The starting design was a nanobody set against the bacterial coenzyme PQQ synthesis protein D (PqqD), with its CDR3 loop lying along one edge of the target and its framework covering a neighbouring patch. Every structure and outcome described here was computed, and none was measured.

Target sequence: MPTSNQEVLSIVFRILEGLEYEVSPEGIVTILEKQEHKVQKFFRRLRFNIPKYKRISLDEYGSYIFLQIDGMKTVKDIGEKLEAKYGDKAQPLYERLLLFLNHIEVNCHYIEKINF

Starting nanobody: EVQLVESGGGLVQPGGSLRLSCAASGRIDSSFRFGWFRQAPGKGRELVASISWGDGETYYPDSVEGRFTISRDNAKRMVYLQMNSLRAEDTAVYYCAAYRHSPRGGGKTYWGQGTQVTVSS

Predicted complex (target, then binder):
């Protein structure tokens, strides 16, 4: 059977340079997205109380995956860590993992593929 | 900036052992993770081991677990890869890499120039 997913499982991601986030004592990742739109800057100059950052918290599953992204582990390696941590609760293992990684790459722009 | 220089590659017989060294210079703190990657001719670069600079936590892919050991010496600013029970399939250029993952700076990857390991009878 062809192993077309084998190339996807070999992808390595890194956290985008400059992305700011916090990690709670419980391991929950909160992304700090800058609010640099012209309108937001204008209201800040007029002393309206507009925060510099929008806070977006990942759930436990997403936080764990995010913290495994280290510019070195492949998707397969991260899946092995997920399976070790969550067992059957991680199923379907790679479908869920890939959906999450694609979301935070393509829709959120938190991570990027490393081109070796 | 961080600079990495590998050494210790060479020619070794199957079943033999070899120890690679990675000398790191520049500002390195507990947020760094170091890894060894290898690249065989015509193949992609793959991780064989990694270690946290701060707490020494290690990771090994299934394919090499049990034969390779990564270690670090914070005082000497060195990262090592001990390779045992070497096989022809381990023949590759071996690269040291460092990755910084921090809440304020995101991710940054640094690479050495590589050292050749050849396993041949």
């Amino acid at each position: 059977m062809p192993t077309s997913n084998q190339e996807v499982l070999s992808i390595v991601f890194r956290i985008l340079e400059g992305l700011e986030y916090e990690v709670s004592p419980e391991g929950i990742v909160t992304i700090l997205e800058k609010q640099e739109h012209k309108v937001q800057k204008f209201f800040r100059r007029l002393r309206f109380n507009i925060p510099k950052y929008k806070r977006i918290s990942l759930d436990e599953y997403g936080s764990y995956i995010f913290l495994q992204i280290d510019g070195m582990k492949t998707v397969k390696d991260i899946g092995e860590k997920l399976e070790a941590k969550y067992g059957d609760k991680a199923q379907p293992l790679y479908e869920r993992l890939l959906l999450f990684l694609n979301h935070i790459e393509v829709n959120c722009h938190y991570i990027e593929k490393i081109n070796f | 900036e961080v600079q990495l220089v590998e050494s210790g590659g060479g020619l070794v017989q199957p079943g033999g052992s070899l120890r690679l060294s990675c000398a790191a210079s520049g500002r390195i703190d507990s947020s760094f993770r170091f890894g060894w990657f290898r690249q065989a001719p015509g193949k992609g670069r793959e991780l064989v081991a990694s270690i946290s600079w701060g707490d020494g936590e290690t990771y090994y892919p299934d394919s090499v677990e049990g034969r390779f050991t990564i270690s670090r010496d914070n005082a000497k600013r060195m990262v090592y890869l001990q390779m045992n029970s070497l096989r022809a399939e381990d023949t590759a250029v071996y690269y040291c890499a460092a990755y910084r993952h921090s809440p304020r700076g995101g991710g940054k990857t640094y690479w050495g120039q590589g050292t050749q390991v050849t396993v041949s009878s």

Residues are numbered sequentially along each chain, not by an antibody scheme. In CDR3, the binder's P103, G105 and G106 formed backbone hydrogen bonds with the target's Y21, G18 and L19, respectively, while its Y99 and H101 lay against the target near R14, I15, Y21 and D70. Framework residues F37 and L47 covered the target's M72, and Y59 in CDR2 reached the target's D77, E80 and K81. Each variant was made from the best design so far, the incumbent, and compared with it.

The first variant combined Y99H, R104Y and G106Y in CDR3, and was expected to hurt binding. Y99 had rested on the target's R14, D70 and G71 and hydrogen-bonded to the backbone of I15, R104 had grazed the target's E20, and G106 had paired with its L19. The variant could not be placed reliably. A tyrosine may have crowded the backbone pairing at 106, but no change could be blamed individually.

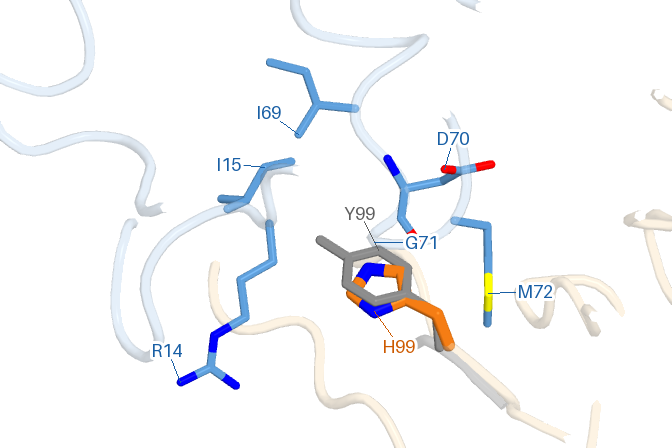
Y99H beside the target's R14, I15, D70 and G71, with the old side chain gray, the new one orange and target residues blue. Dashes in these pictures mark polar contacts in a single prediction; the text goes by what most predictions agree on, which may be fewer bonds.

G35W, Y99K and T109Q together were also expected to hurt. G35 in CDR1 had only brushed the target's M72, and T109 in CDR3 its R14. No dependable complex emerged. Tryptophan demands far more room than glycine, and lysine brought a positive charge near the target's R14, so there was more than one plausible cause.

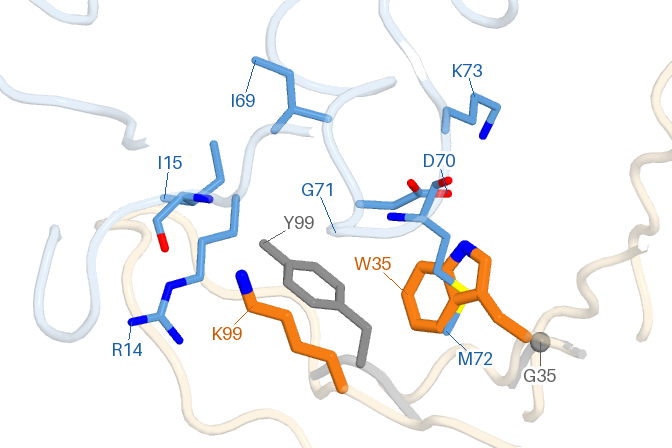
Y99K and G35W, overlaid on the earlier pose, near the target's R14, D70, G71 and M72.

Made alone, T109D was expected to hurt. An aspartate near the target's R14 might seem to offer a salt bridge in place of threonine's faint contact, yet the binder's position became uncertain. The contacts did not explain why.

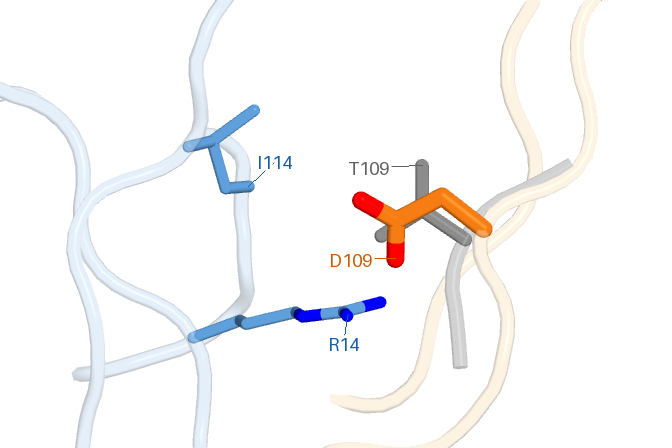
T109D, overlaid on the earlier pose, near the target's R14 and I114.

The next variant carried Y59Q, Y99N and G105A, a combination expected to help. Q59 gave up the tyrosine's hydrogen bonds to the target's D77 and E80 and leaned on K73 instead. The smaller N99 kept only the contact with the target's G71, and A105 preserved the backbone bond to its G18. Elsewhere, the binder's H101 lost its hydrogen bond to the target's Y21 and settled against D70, while the binder's K108 gained a salt bridge to the target's E17. CDR3 appeared to have reseated itself, though the credit could not be divided. All three changes passed into the new incumbent.

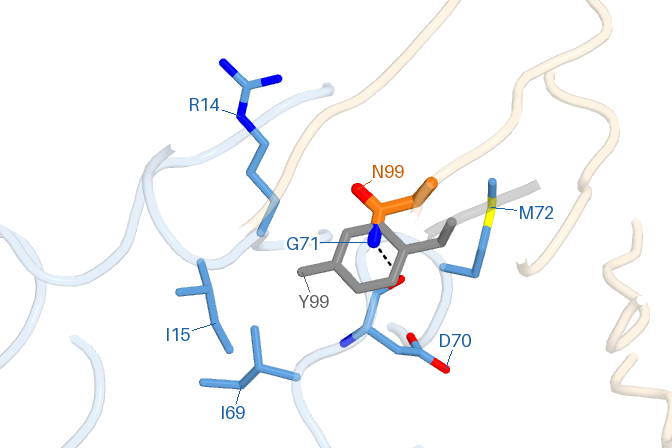
Y99N among the target's R14, I15, D70 and G71.

G35N was expected to hurt badly. The glycine had sat just within reach of the target's M72, and with asparagine there the model found no convincing placement. The absence of a side chain may have been what left room for the methionine, which would also fit the earlier variant containing tryptophan.

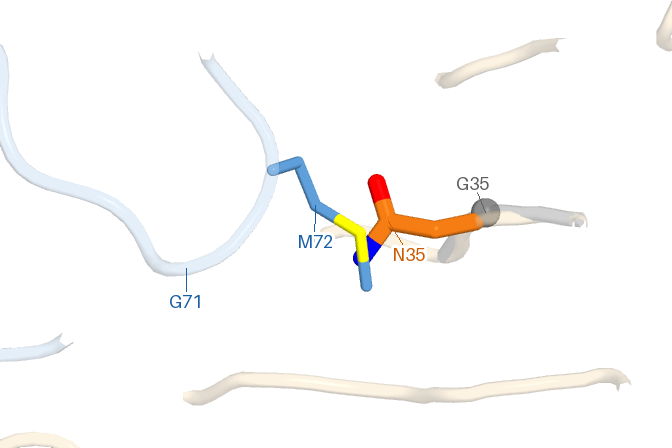
G35N, overlaid on the earlier pose, beside the target's G71 and M72.

With S50W in CDR2, the expected effect was again severe harm. The incumbent's serine lay against the target's M72, whereas the variant had no trustworthy pose. Aromatic rings often pair well with methionine, but a site already closed by a serine probably lacked space for an indole.

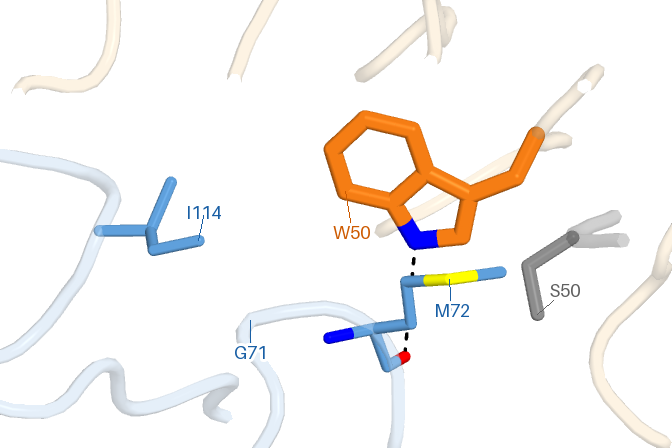
S50W near the target's G71, M72 and I114.

S102D, in CDR3, was expected to hurt. The complex remained well defined, and the aspartate skimmed the target's L19 and Y21 just as the serine had. The binder's H101 even gained contact with the target's I69, including a hydrogen bond to its backbone. These contacts did not account for the decline, although an unpartnered charge at the interface may have carried a cost.

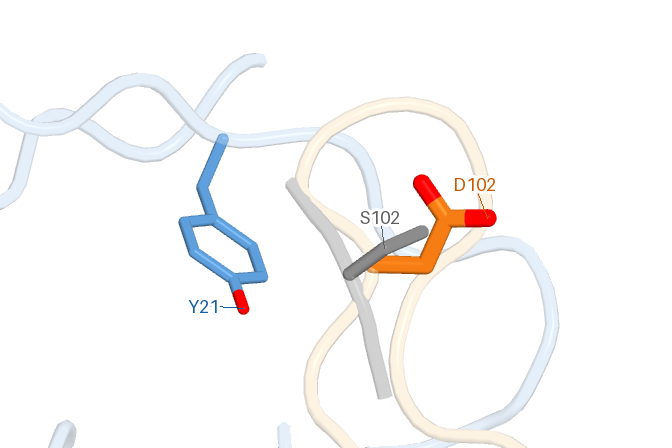
S102D next to the target's Y21.

T109V was expected to hurt considerably. In this incumbent, T109 both touched and hydrogen-bonded to the target's R14. Valine has nearly the same shape but a methyl in place of the hydroxyl, and the pose became unreliable. Together with the aspartate result, this suggested a preference for threonine's small, neutral, polar side chain.

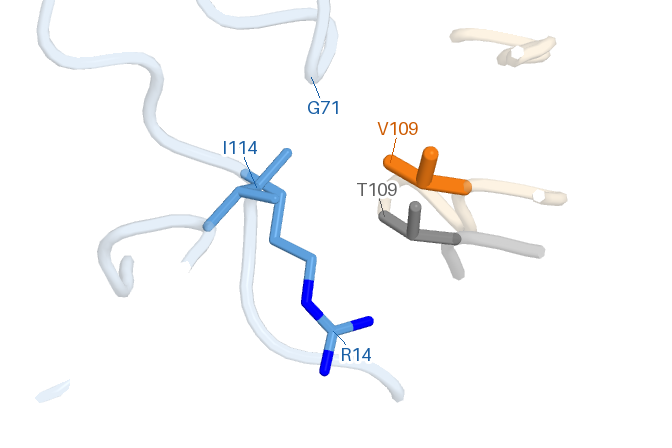
T109V near the target's R14, G71 and I114.

A large setback was computed for S50D, which was expected to hurt. The serine's contact with the target's M72 gave way to an unresolved arrangement. Aspartate is only modestly larger, but burying a carboxylate against methionine would strip away its water with little compensation.

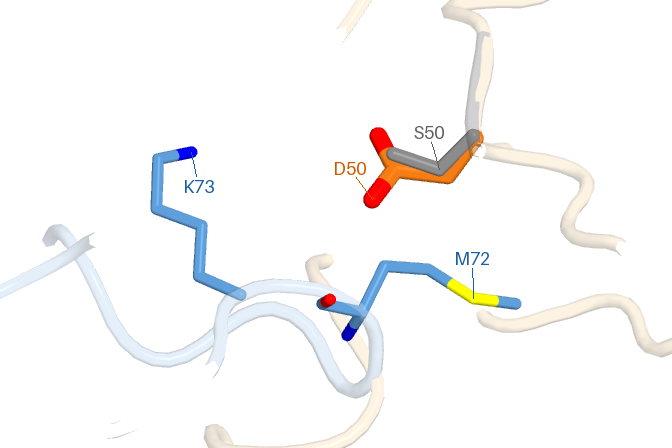
S50D, overlaid on the earlier pose, beside the target's M72 and K73.

The opposite charge, S50R, was likewise expected to hurt greatly. Arginine might have reached the target's D70, but no credible complex formed. With aromatic, acidic and basic replacements all faring poorly, the simplest inference was that the spot against the target's M72 suited something small and uncharged.

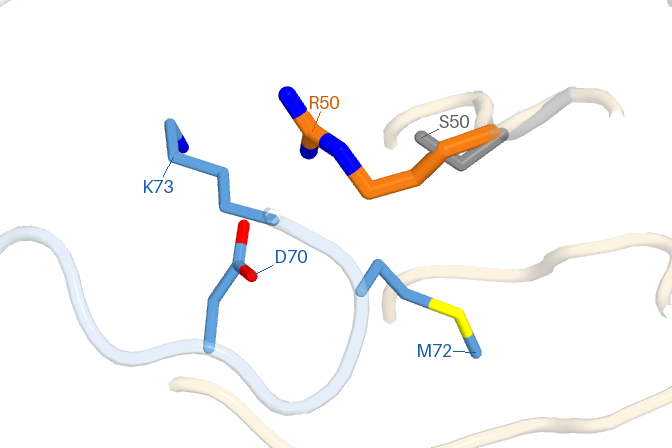
S50R, overlaid on the earlier pose, near the target's D70, M72 and K73.

R104F was expected to hurt, and by a wide margin. The arginine had made only glancing contact with the target's E20 and L32, yet phenylalanine left the docking in doubt. Such light contacts explained little, though a longer-range attraction to E20 may have been lost, as it would have been with the earlier tyrosine.

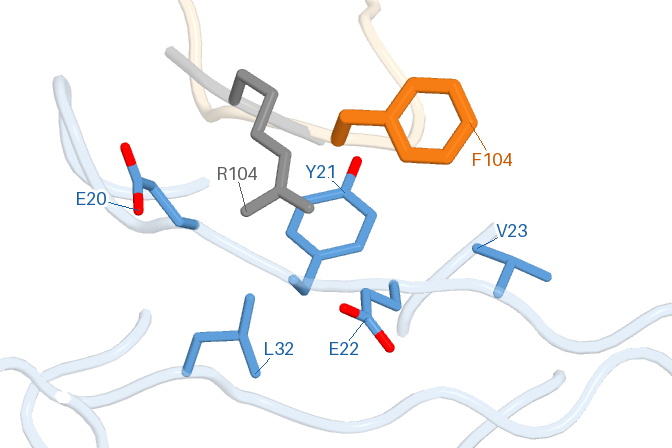
R104F near the target's E20, Y21, E22 and L32.

For S102I, the expectation was that it would hurt sharply. A hydrophobic residue could in principle have improved on serine's slight contact with the target's L19 and Y21, but the binder lost its defined position. Since aspartate had also done worse, serine's small size or its effect on the loop's shape may have mattered more than its contacts.

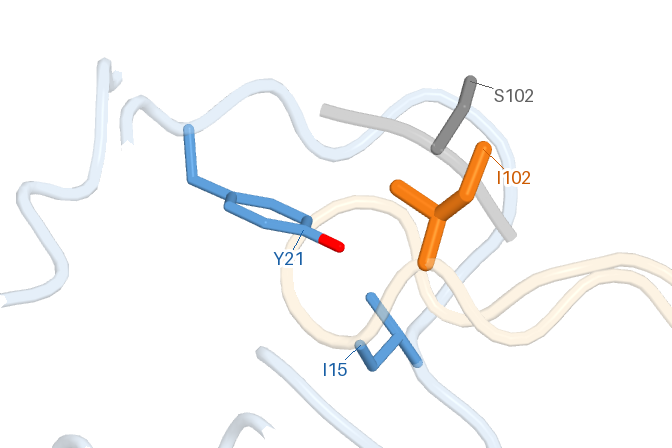
S102I, overlaid on the earlier pose, near the target's I15 and Y21.

G35D, S102N and G106S, introduced together, were expected to hurt heavily. They enlarged the binder's residues beside the target's M72, beside its Y21 and at the backbone bond to its L19, and no secure pose resulted. Positions 35 and 102 had each resisted single changes, so this said little about serine at 106.

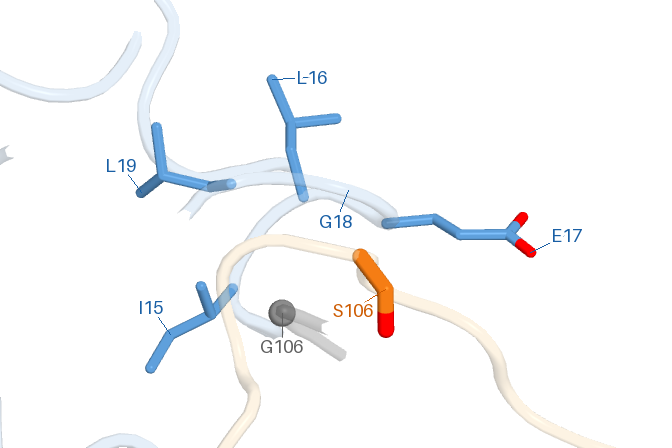
G106S, overlaid on the earlier pose, along the target's I15 to L19.

The CDR1 change R33K was expected to help greatly. In the incumbent, the arginine had leaned on the target's M72. Lysine instead lay against the target's D70 and formed a salt bridge with it, despite the like charge of the target's K73 nearby. Both side chains are positive, so the gain probably came from geometry, with the slimmer lysine better able to bring its charge to the aspartate. This variant became the incumbent.

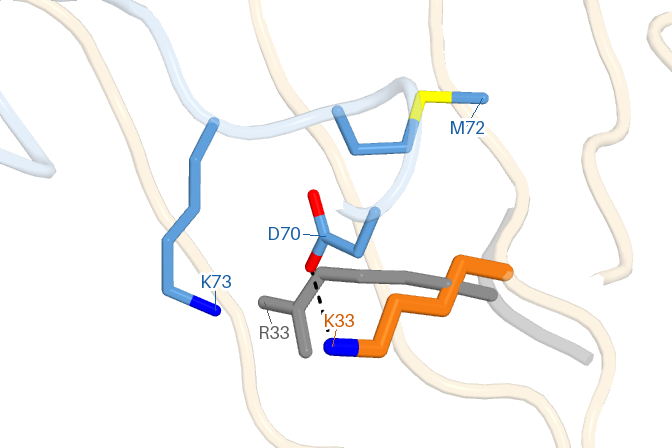
R33K among the target's D70, M72 and K73.

H101Q was expected to help. Glutamine kept the histidine's contact with the target's D70 and added a hydrogen bond to the backbone of its I69, while the binder's G107 gained a backbone hydrogen bond to the target's R14. A flexible amide may have reached the target's main chain while letting CDR3 sit more snugly. The I69 bond was perhaps not the whole reason, since histidine had made one in the S102D variant. Q101 was carried forward alongside K33.

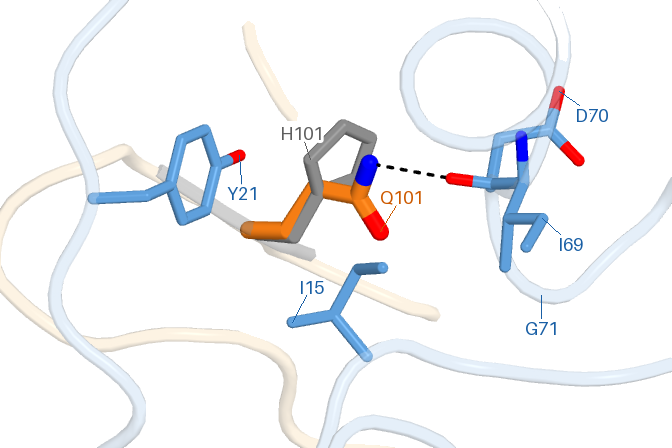
H101Q near the target's I15, Y21, I69 and D70.

A variant with K33L, Q59K and T109G was expected to hurt substantially. Leucine could not keep the salt bridge to the target's D70, lysine put a positive charge where Q59 had brushed the target's K73 and D77, and glycine removed a side chain that had skirted its R14 and I114. The complex could not be modelled with confidence. The lost salt bridge was a natural suspect, but was not tested separately.

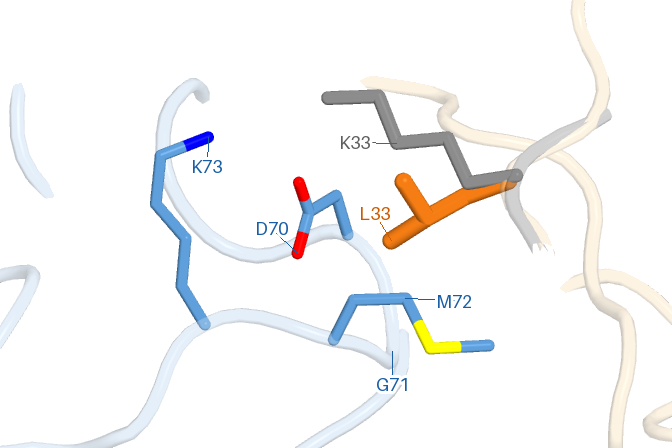
K33L, overlaid on the earlier pose, near the target's D70, M72 and K73.

P103M was expected to hurt severely. The proline had both nestled against the target's Y21 and hydrogen-bonded to it through the backbone, and methionine yielded no settled pose. Proline's ring restricts the main chain, so it probably held this part of CDR3 in a shape suited to the pairing.

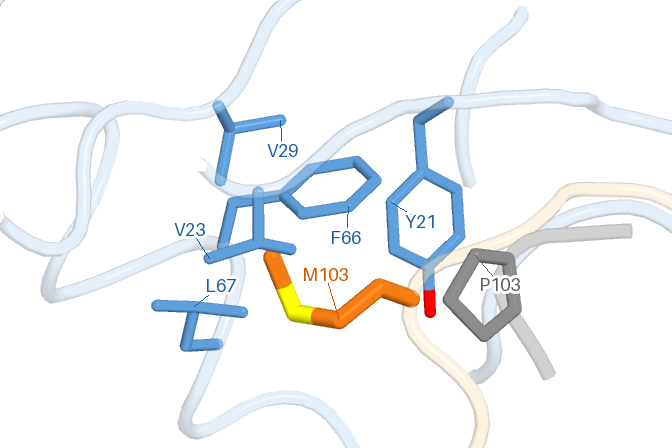
P103M, overlaid on the earlier pose, near the target's Y21, V23, F66 and L67.

G106L, too, was expected to hurt a great deal. The glycine had bonded backbone to backbone with the target's L19, and with leucine the placement was no longer reliable. Glycine allows a close approach and main-chain angles that other residues find costly. Either could explain this result, and both were consistent with the variants containing tyrosine or serine here.

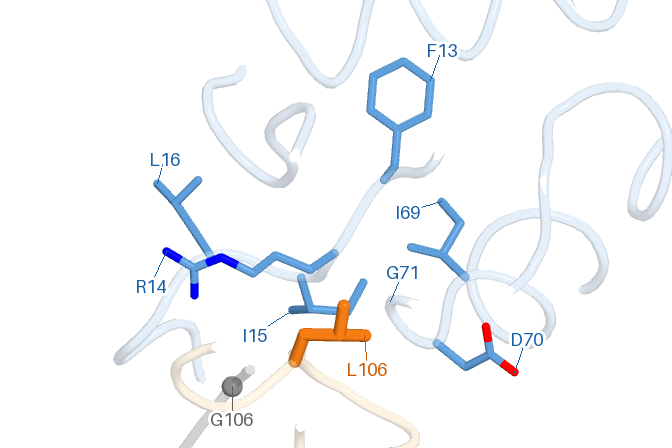
G106L, overlaid on the earlier pose, near the target's R14, I15, L16 and I69.

The best design overall carried R33K, Y59Q, Y99N, H101Q and G105A. It had a confidently modelled interface and was predicted to bind far better than the start.

Final nanobody: EVQLVESGGGLVQPGGSLRLSCAASGRIDSSFKFGWFRQAPGKGRELVASISWGDGETQYPDSVEGRFTISRDNAKRMVYLQMNSLRAEDTAVYYCAANRQSPRAGGKTYWGQGTQVTVSS

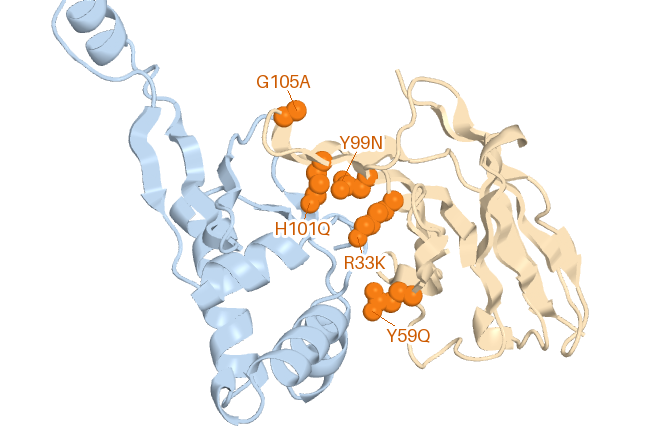
The whole final complex, with the target pale blue, the binder pale orange and the side chains that differ from the start as orange spheres.

The predictions favored a binder that met the target's R14 to Y21 stretch largely through its main chain. In the final design, the binder's P103, A105, G106 and G107 supplied those hydrogen bonds, with proline preferred at 103 and glycine at 106, while its K108 paired with the target's E17. Around the target's I69 and D70, the preference was for well-placed polar groups: lysine at binder position 33 for the salt bridge, and glutamine at 101 for a backbone hydrogen bond. The binder's N99 also bonded to the D70 backbone, though its benefit was never isolated.

The target's M72 was best accommodated by the binder's small G35 and S50, with F37 and L47 providing hydrophobic cover. Other framework contacts, never varied, joined the binder's F37, R45 and W111 to the target's I114 and N115, and its D62 to the target's K76. The predictions argued against bulk or charge at binder positions 35 and 50, against loosening or enlarging the CDR3 residues at 103 and 106, and against treating S102, R104 and T109 as free to change merely because their contacts looked light.